# Replacements in an antibody Fv against Cas2e

The surface covered by this antibody Fv consisted of two helical stretches and nearby loops on Cas2e, a bacterial type I-E CRISPR-associated endoribonuclease. It mixed charged and polar side chains with hydrophobic patches.

Target sequence: MALVVVVTRDVADRFRGYLASVMLEVSTGVYVAPRMNKGVRERTWSVLAEWHRCEPRGSVAMVWRERTRSGVSGSRSWGRR

Starting Fv: VH: EVQLVESGGGLVKPGGSLKLSCTASGFTFSLYYMSWVRQTPEKRLEWVAFINGLSTLIYYPDTVKGRFTISRDNAENTLYLQMSSLKSEDTAIYYCAREEYLAPGYWGLGTTLTVSS VL: DIQMTQSPSSLSASLGGRVTITCKASQDIGSYLAWYQHKPGKGPRLLIHYASKLMPGIPSRFSGSGSGRDYSFSISNLEPEDVATYYCLQNDSYQSFGAGTKLELK

The predicted pose of the binder on its target:
């Protein structure tokens, strides 16, 4: 399990509602999961990506710590950062 | 008015095969994870499979892996479960579900599979 | 493989009362836990997800709490329509259900 952070900007309300339902909203548009495993992370991203294809507006960035190499973080994103 | 209607259940002998279908309406089918969950005669609920919208993430528990295949046809709004090498332990009511927040959220009424000699 | 130990297996309570059901996971599940109500002849109904978040339309007399491995579900002001079997589900690592709790009214 690892810390996962998602930052959104100008996304439709359903993206923010979904993220608030599976993560902790720590600031407007900023979501944190202190202990999210890879499976939950991948499933969460799959939902957001599919919704983006149907409603492509705003931006989402997801960042987490990768333990495969010293200090490396993983990330995924769409839209302008 | 999310609706999920399962069909294809019946009586099958051990070692047999059967394909279940679930027709979905009232939502954009391709945007949602779908799952199969079964209820045994002992009233236990057991997750059987789930699949994401584009069929790129597909998962099974060890109890059915290699014997069951979940699939979907997004053009026909239909979810499938192909079951083979059926055992008496597979006797159950099989529910189709749309996932909400990574958990089965809206469920159909189920279709019954009985595996017996 | 995450095992969910749900207790009690059955319980009986009076109208207007309060009941509590617990689930213990075999490992930390990060609050990825849901609660279901199941009545005969119907599909299960999702009540609570992420340990404590009520689904839209679910009365606030239903509640969930917990973290790590230990989770609780409560119903207050029991009504006749609450007669059902209740299940927990972990959705942290694949999915697995508790064995269920059958609720009856006295």
């Amino acid at each position: 399990m690892a810390l996962v952070v998602v930052v959104t900007r100008d996304v439709a309300d359903r993206f923010r509602g979904y993220l608030a339902s599976v993560m902790l909203e720590v600031s407007t548009g900023v979501y944190v999961a202190p202990r999210m495993n890879k499976g939950v992370r991948e499933r969460t991203w799959s939902v957001l990506a599919e919704w983006h294809r149907c409603e492509p507006r705003g931006s989402v960035a997801m960042v987490w710590r990768e333990r495969t190499r010293s200090g490396v973080s993983g990330s995924r994103s769409w839209g302008r950062r | 008015e999310v609706q999920l209607v399962e069909s294809g259940g019946g009586l099958v002998k051990p070692g047999g095969s059967l394909k279940l279908s679930c027709t979905a309406s009232g939502f954009t089918f391709s945007l949602y994870y779908m799952s199969w969950v079964r209820q045994t005669p002992e009233k236990r609920l057991e997750w059987v499979a789930f699949i994401n919208g584009l069929s790129t993430l597909i998962y099974y528990p060890d109890t059915v892996k290699g014997r069951f295949t979940i699939s979907r046809d997004n053009a026909e709004n239909t979810l499938y479960l192909q079951m083979s090498s059926l055992k008496s332990e597979d006797t159950a009511i099989y529910y189709c579900a749309r996932e909400e927040y990574l958990a089965p959220g809206y469920w159909g009424l189920g279709t019954t599979l009985t595996v017996s000699s | 493989d995450i095992q969910m130990t749900q207790s009690p297996s059955s319980l009986s309570a009076s109208l207007g009362g309060r009941v509590t059901i617990t689930c213990k996971a075999s490992q930390d599940i990060g609050s990825y836990l849901a609660w279901y109500q199941h009545k005969p002849g119907k599909g299960p109904r999702l009540l609570i997800h992420y340990a404590s978040k009520l689904m839209p339309g679910i009365p606030s007399r239903f509640s969930g709490s917990g973290s790590g491995r230990d989770y609780s579900f409560s119903i207050s002001n029991l009504e006749p329509e609450d007669v059902a079997t209740y299940y927990c589900l972990q959705n942290d690592s694949y999915q697995s259900f508790g064995a269920g709790t059958k609720l009856e009214l006295k």

All structures were computer models, and the effects on binding were predicted from them rather than measured. Binder residues carry H: or L: for the heavy or light chain, target residues have no prefix, and numbering is sequential along each chain. Each step was made on the current lead, the best design up to that point.

## Step 1: H:L54F + L:Y32R

Where H:L54F + L:Y32R was made, predicted affinity fell sharply. H:Leu54 in CDR-H2 had rested against Glu50, while L:Tyr32 in CDR-L1 had hydrogen-bonded to the Val22 backbone and packed against Val40. The variant could not be placed reliably on the target, leaving no new contacts to interpret and neither replacement individually to blame.

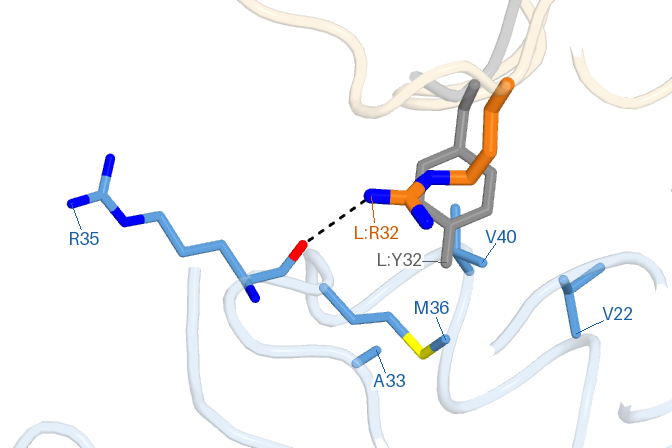
L:Y32R near Val22, Met36 and Val40, with the old side chain gray, the new one orange and target residues blue. Here and below, any dashes link polar atoms that lie close in one sampled model; the text follows the consensus of the predictions, so the two can differ.

## Step 2: L:D92S

Given L:D92S, the variant was expected to surpass the current lead in binding, and it was carried forward. Aspartate and serine at this CDR-L3 position both hydrogen-bonded to Asn37 through backbone and side chain. A smaller, uncharged group may have suited the site, but the contacts did not explain the gain.

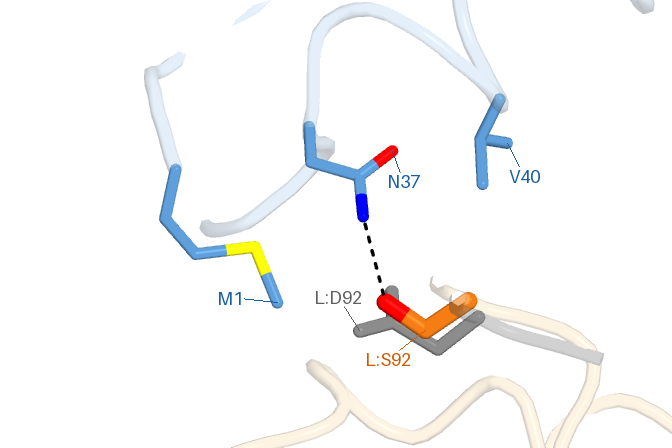
L:D92S beside Met1, Asn37 and Val40.

## Step 3: L:D28M

Next to the current lead, the L:D28M variant was predicted to bind far worse. L:Asp28 in CDR-L1 had lain against Arg35, a target loop residue, and formed a salt bridge with it. Methionine only grazed Met1. Contacts shifted elsewhere too, but losing the charge pair was the likeliest cause.

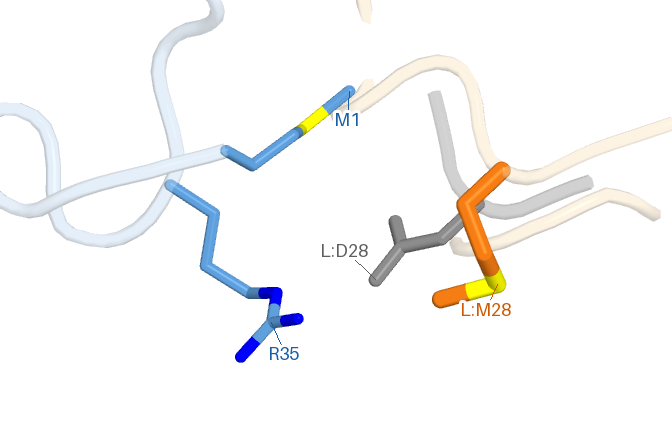
L:D28M with Met1 and Arg35.

## Step 4: L:Y32F

L:Y32F was modelled as a much worse binder. Phenylalanine kept the contact with Val40 but lost both the packing against Met36 and the hydrogen bond to the Val22 backbone. Since the replacement removed only a hydroxyl, that group probably anchored the ring to the target's main chain.

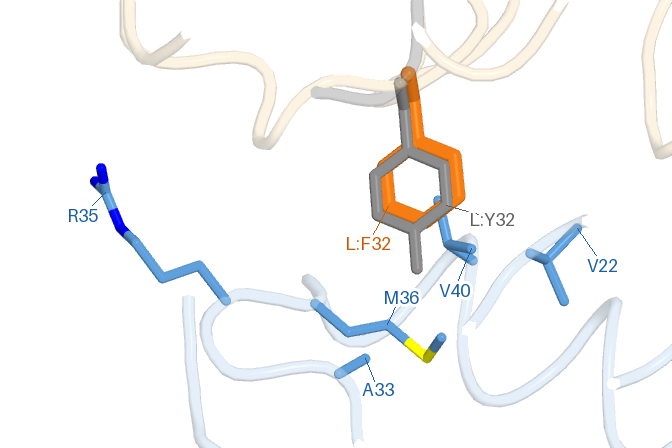
L:Y32F among Val22, Met36 and Val40.

## Step 5: L:D28N + L:S93R

With L:D28N + L:S93R in place, computed affinity dropped steeply. L:Asn28 still lay against Arg35 but could not form the salt bridge, while L:Arg93 in CDR-L3 only brushed Asn37, as serine had. Together with step 3, this suggested that L:Asp28 mattered for its charge, although the added arginine may have shared the blame.

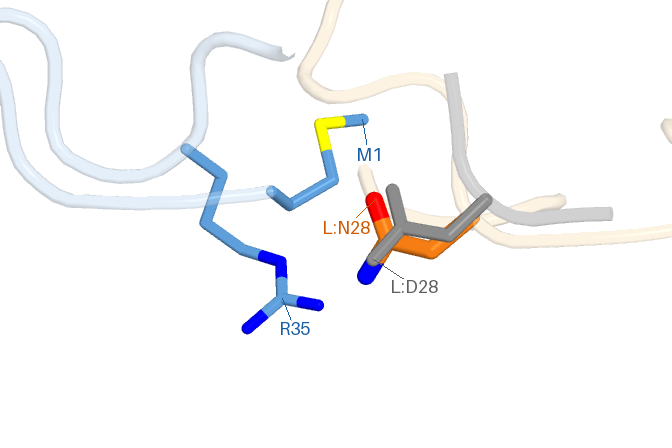
L:D28N alongside Met1 and Arg35.

## Step 6: H:N52Q + L:K53R

Given H:N52Q + L:K53R, binding was expected to fall short of the current lead's. H:Asn52 in CDR-H2 had hydrogen-bonded to Ser46 and Glu50, which the longer glutamine hardly touched. In CDR-L2, L:Arg53 kept lysine's bond to the Ala20 backbone and added bonds to the backbones of Ser21 and Met23, but nearby L:Tyr50 lost its packing along Val22, Met23 and Leu24. The new bonds apparently did not repay the losses.

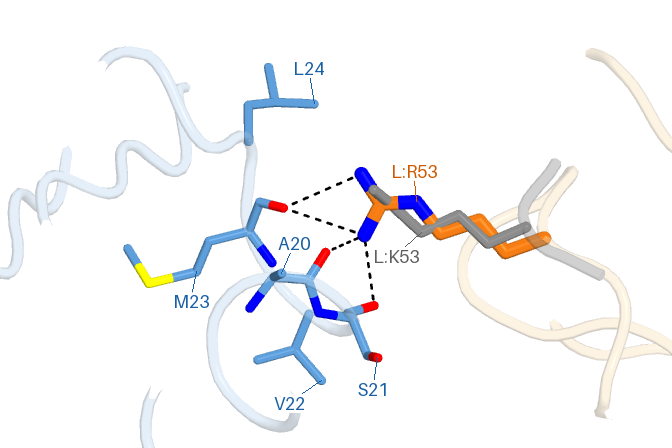
L:K53R along the target stretch from Ala20 to Leu24.

## Step 7: H:G53N

Compared with the current lead, the H:G53N variant had far weaker predicted binding. H:Gly53 in CDR-H2 had sat just within reach of Glu50, and with asparagine no dependable bound arrangement emerged. The loop may have needed glycine's small size or backbone freedom.

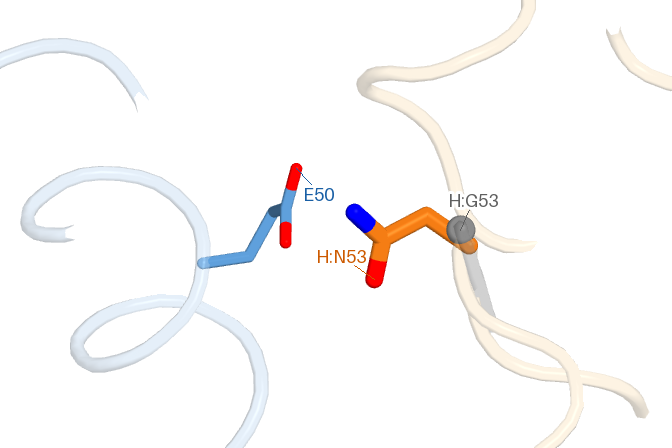
H:G53N near Glu50.

## Step 8: L:S31E + L:S93D

L:S31E + L:S93D gave a better predicted binder, which became the current lead. Neither L:Ser31 nor L:Glu31 in CDR-L1 held a lasting target contact, and L:Asp93 skimmed Asn37 just as serine had. Both replacements added negative charge, but the contacts did not account for the improvement, and neither could be credited alone.

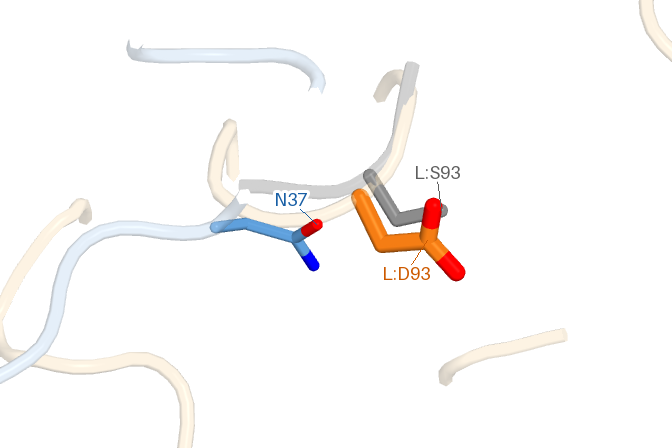
L:S93D next to Asn37.

## Step 9: L:Y32Q + L:N91S

Where L:Y32Q + L:N91S was introduced, modelled affinity fell a long way. L:Gln32 reached Val40 but gave up the Val22 backbone bond and the Met36 contact. L:Ser91 in CDR-L3, like asparagine, made only glancing contact with Val40 and Arg43. The losses echoed step 4, making the missing tyrosine the more likely cause.

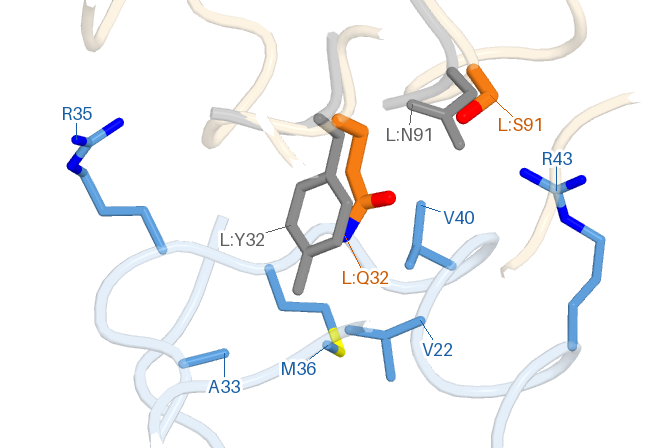
L:Y32Q + L:N91S with Val22, Met36, Val40 and Arg43.

## Step 10: H:Y33Q + L:H49T

Given H:Y33Q + L:H49T, the variant was expected to bind more tightly than the current lead, and both replacements were kept. H:Tyr33 in CDR-H1 had packed against the helical residues Arg43, Ser46 and Val47. Glutamine retained the Val47 contact and hydrogen-bonded to Ser46 and the Arg43 backbone. In the framework, L:Thr49 lost histidine's bond to the Ser21 backbone and scarcely met that residue.

Elsewhere, H:Leu57 settled against Glu42 and H:Tyr59 against Arg43, while H:Glu99 lost its salt bridge to Arg43. The slimmer amide may have let the heavy chain fit the helix better, though neither replacement was tested alone.

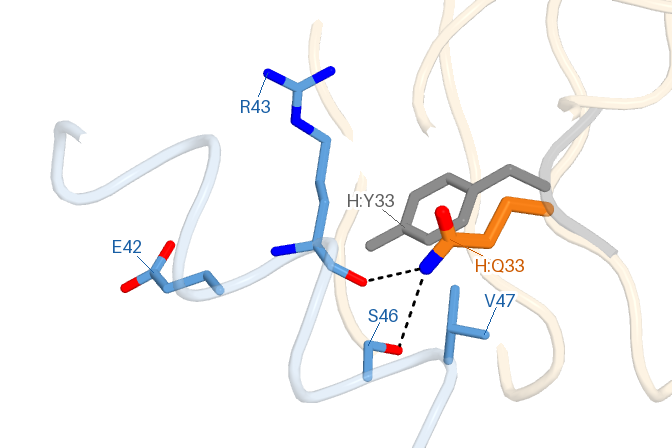
H:Y33Q facing Glu42, Arg43, Ser46 and Val47.

## Step 11: L:G30D

Next to the current lead, the L:G30D variant was predicted to bind worse. L:Gly30 in CDR-L1 had lightly touched Met1 and Arg35, whereas aspartate packed against Arg35 and formed a salt bridge. However, L:Tyr32 lost its packing with Met36, L:Lys53 its packing with Ser21, and L:Ser92 a hydrogen bond to Asn37. The extra charge pair seemed to cost more than it brought.

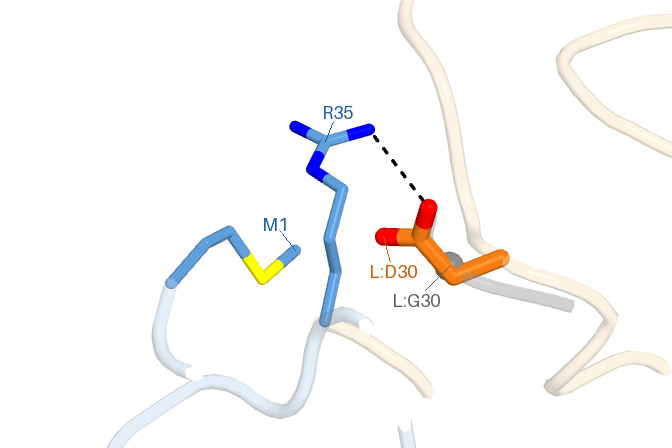
L:G30D near Met1 and Arg35.

## Step 12: L:D28F + L:Y32V

L:D28F + L:Y32V was computed to be a far poorer binder. L:Phe28 lay against Met1 and Arg35 without a salt bridge, and the short L:Val32 made no sustained contact with the target. Hydrophobic side chains apparently could not stand in for the polar links to Arg35 and the Val22 backbone.

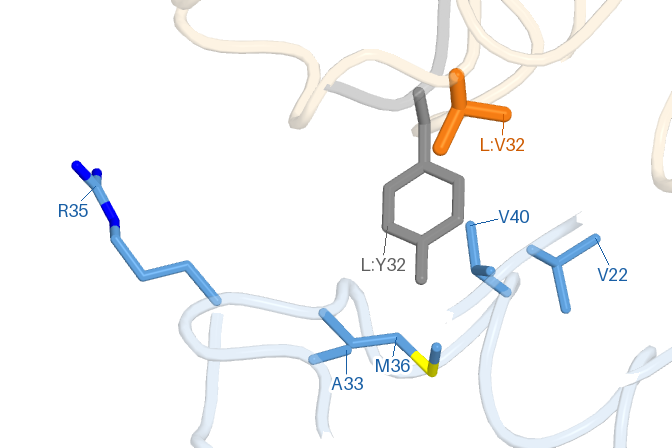
L:Y32V with Val22, Arg35, Met36 and Val40.

## Step 13: H:S30F + H:L102W

Where H:S30F + H:L102W was made, predicted affinity dropped heavily. H:Phe30 in CDR-H1 traded serine's faint contact with Glu50 for packing against Cys54. H:Leu102 in CDR-H3 had spanned Val22 and Arg43, but tryptophan kept only Arg43. The hydrogen bonds from H:Gln33 to the Arg43 backbone and from H:Asn52 to Ser46 also disappeared, suggesting that one or both bulky rings had displaced the heavy chain.

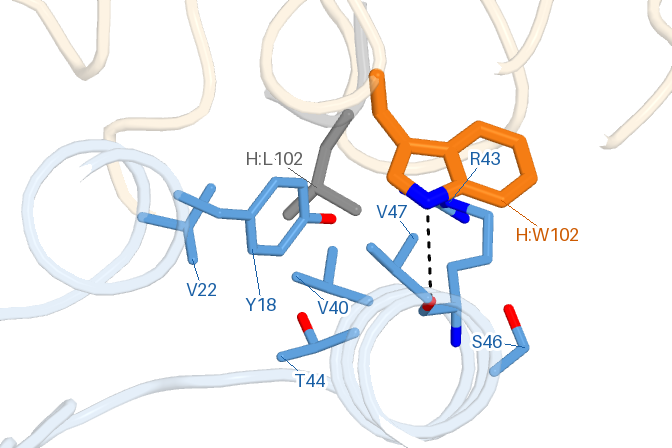
H:L102W among Tyr18, Val22, Val40, Arg43 and Val47.

## Step 14: L:T49Q

Given L:T49Q, the variant was expected to roughly equal the current lead in binding, and threonine stayed. Glutamine restored the bond to the Ser21 backbone that threonine lacked, and H:Tyr101 gained contact with Val22. A hydrogen bond from this framework position therefore seemed to be worth little.

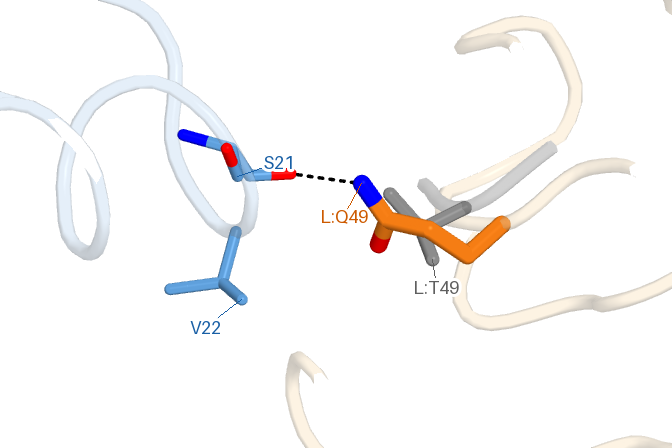
L:T49Q beside Ser21 and Val22.

## Step 15: H:N52H

Against the current lead, the H:N52H variant showed weaker modelled binding. Histidine leaned on Ser46 and Glu50 but lost asparagine's hydrogen bond to Ser46. Although H:Thr56 gained a bond to Glu50, H:Gln33 lost its bond to the Arg43 backbone and H:Phe50 its packing with Arg43. As in step 6, a larger side chain appeared poorly placed to bond with Ser46.

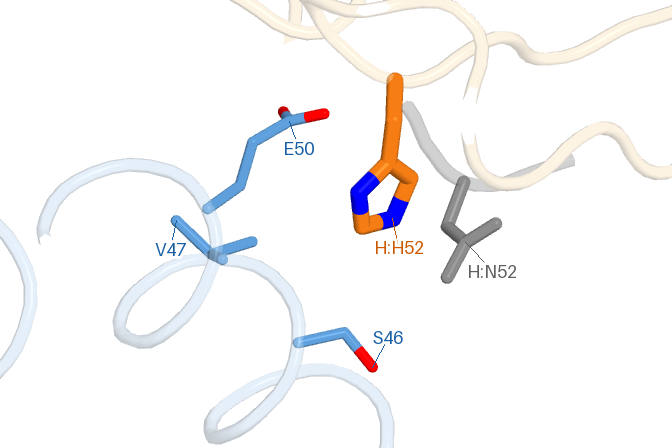
H:N52H facing Ser46, Val47 and Glu50.

## Step 16: L:D93Y

L:D93Y was predicted to be about neutral for binding and was not adopted. Tyrosine packed against Met1 and Asn37, where aspartate had only skimmed Asn37. Either this position was tolerant, or the added packing balanced the loss of charge.

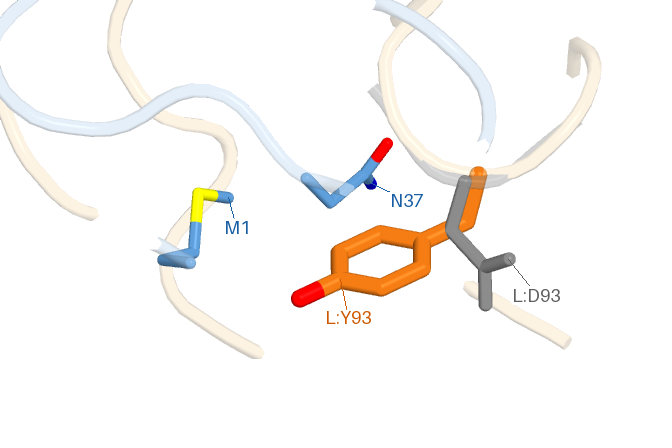
L:D93Y with Met1 and Asn37.

## Step 17: L:Y32M + L:Y50M

With L:Y32M + L:Y50M, computed affinity declined sharply. L:Met32 held on to Val40 alone, without the Val22 backbone bond or the Met36 contact. L:Tyr50 in CDR-L2 had covered Val22, Met23 and Leu24, while methionine reached only Val22. Losing L:Tyr32 could have been enough to explain the result, so the cost of replacing L:Tyr50 remained uncertain.

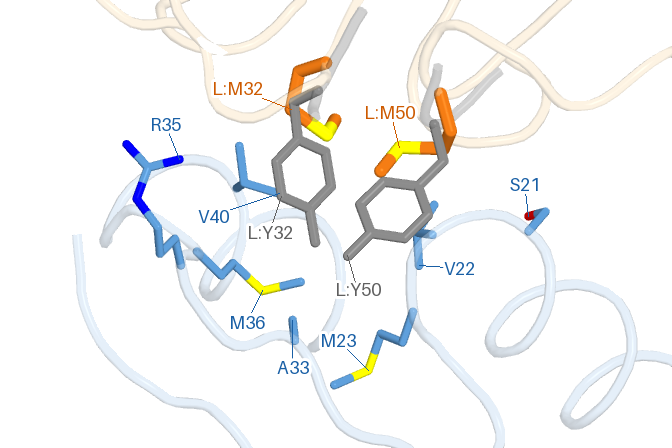
L:Y32M + L:Y50M around Val22, Met23, Met36 and Val40.

## The final design and what the predictions favored

The best design came from step 10 and carried H:Y33Q + L:S31E + L:H49T + L:D92S + L:S93D. It was predicted to bind far better than the starting Fv, with a confidently modelled interface.

Final Fv: VH: EVQLVESGGGLVKPGGSLKLSCTASGFTFSLYQMSWVRQTPEKRLEWVAFINGLSTLIYYPDTVKGRFTISRDNAENTLYLQMSSLKSEDTAIYYCAREEYLAPGYWGLGTTLTVSS VL: DIQMTQSPSSLSASLGGRVTITCKASQDIGEYLAWYQHKPGKGPRLLITYASKLMPGIPSRFSGSGSGRDYSFSISNLEPEDVATYYCLQNSDYQSFGAGTKLELK

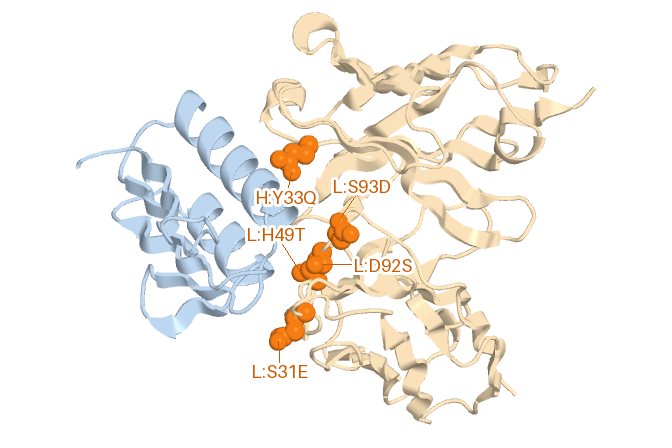
The whole final complex, with the target pale blue, the binder pale orange and side chains that differ from the start as orange spheres.

The predictions most clearly favored two light-chain anchors: an acidic L:Asp28 paired with Arg35, and L:Tyr32 with its ring against Met36 and Val40 and its hydroxyl available to the Val22 backbone. Beside Asn37, small, neutral L:Ser92 was preferred to aspartate. L:Tyr50 and L:Lys53 covered the stretch from Ala20 to Leu24, though neither was varied alone.

Along the helix bearing Arg43 and Ser46, the favored design used amides of suitable reach, H:Asn52 and H:Gln33, the latter adopted as part of a pair. A medium-sized hydrophobic residue, H:Leu102, bridged Val22 and Arg43. L:Thr49 and L:Asp93 each tolerated an alternative.

The predictions argued against removing the charge of L:Asp28, replacing L:Tyr32, enlarging H:Asn52, or putting side chains on H:Gly53 and L:Gly30. Large rings introduced together at H:Ser30 and H:Leu102 were also disfavored. A new salt bridge or hydrogen bond did not by itself improve predicted binding, particularly when established contacts were lost along the way.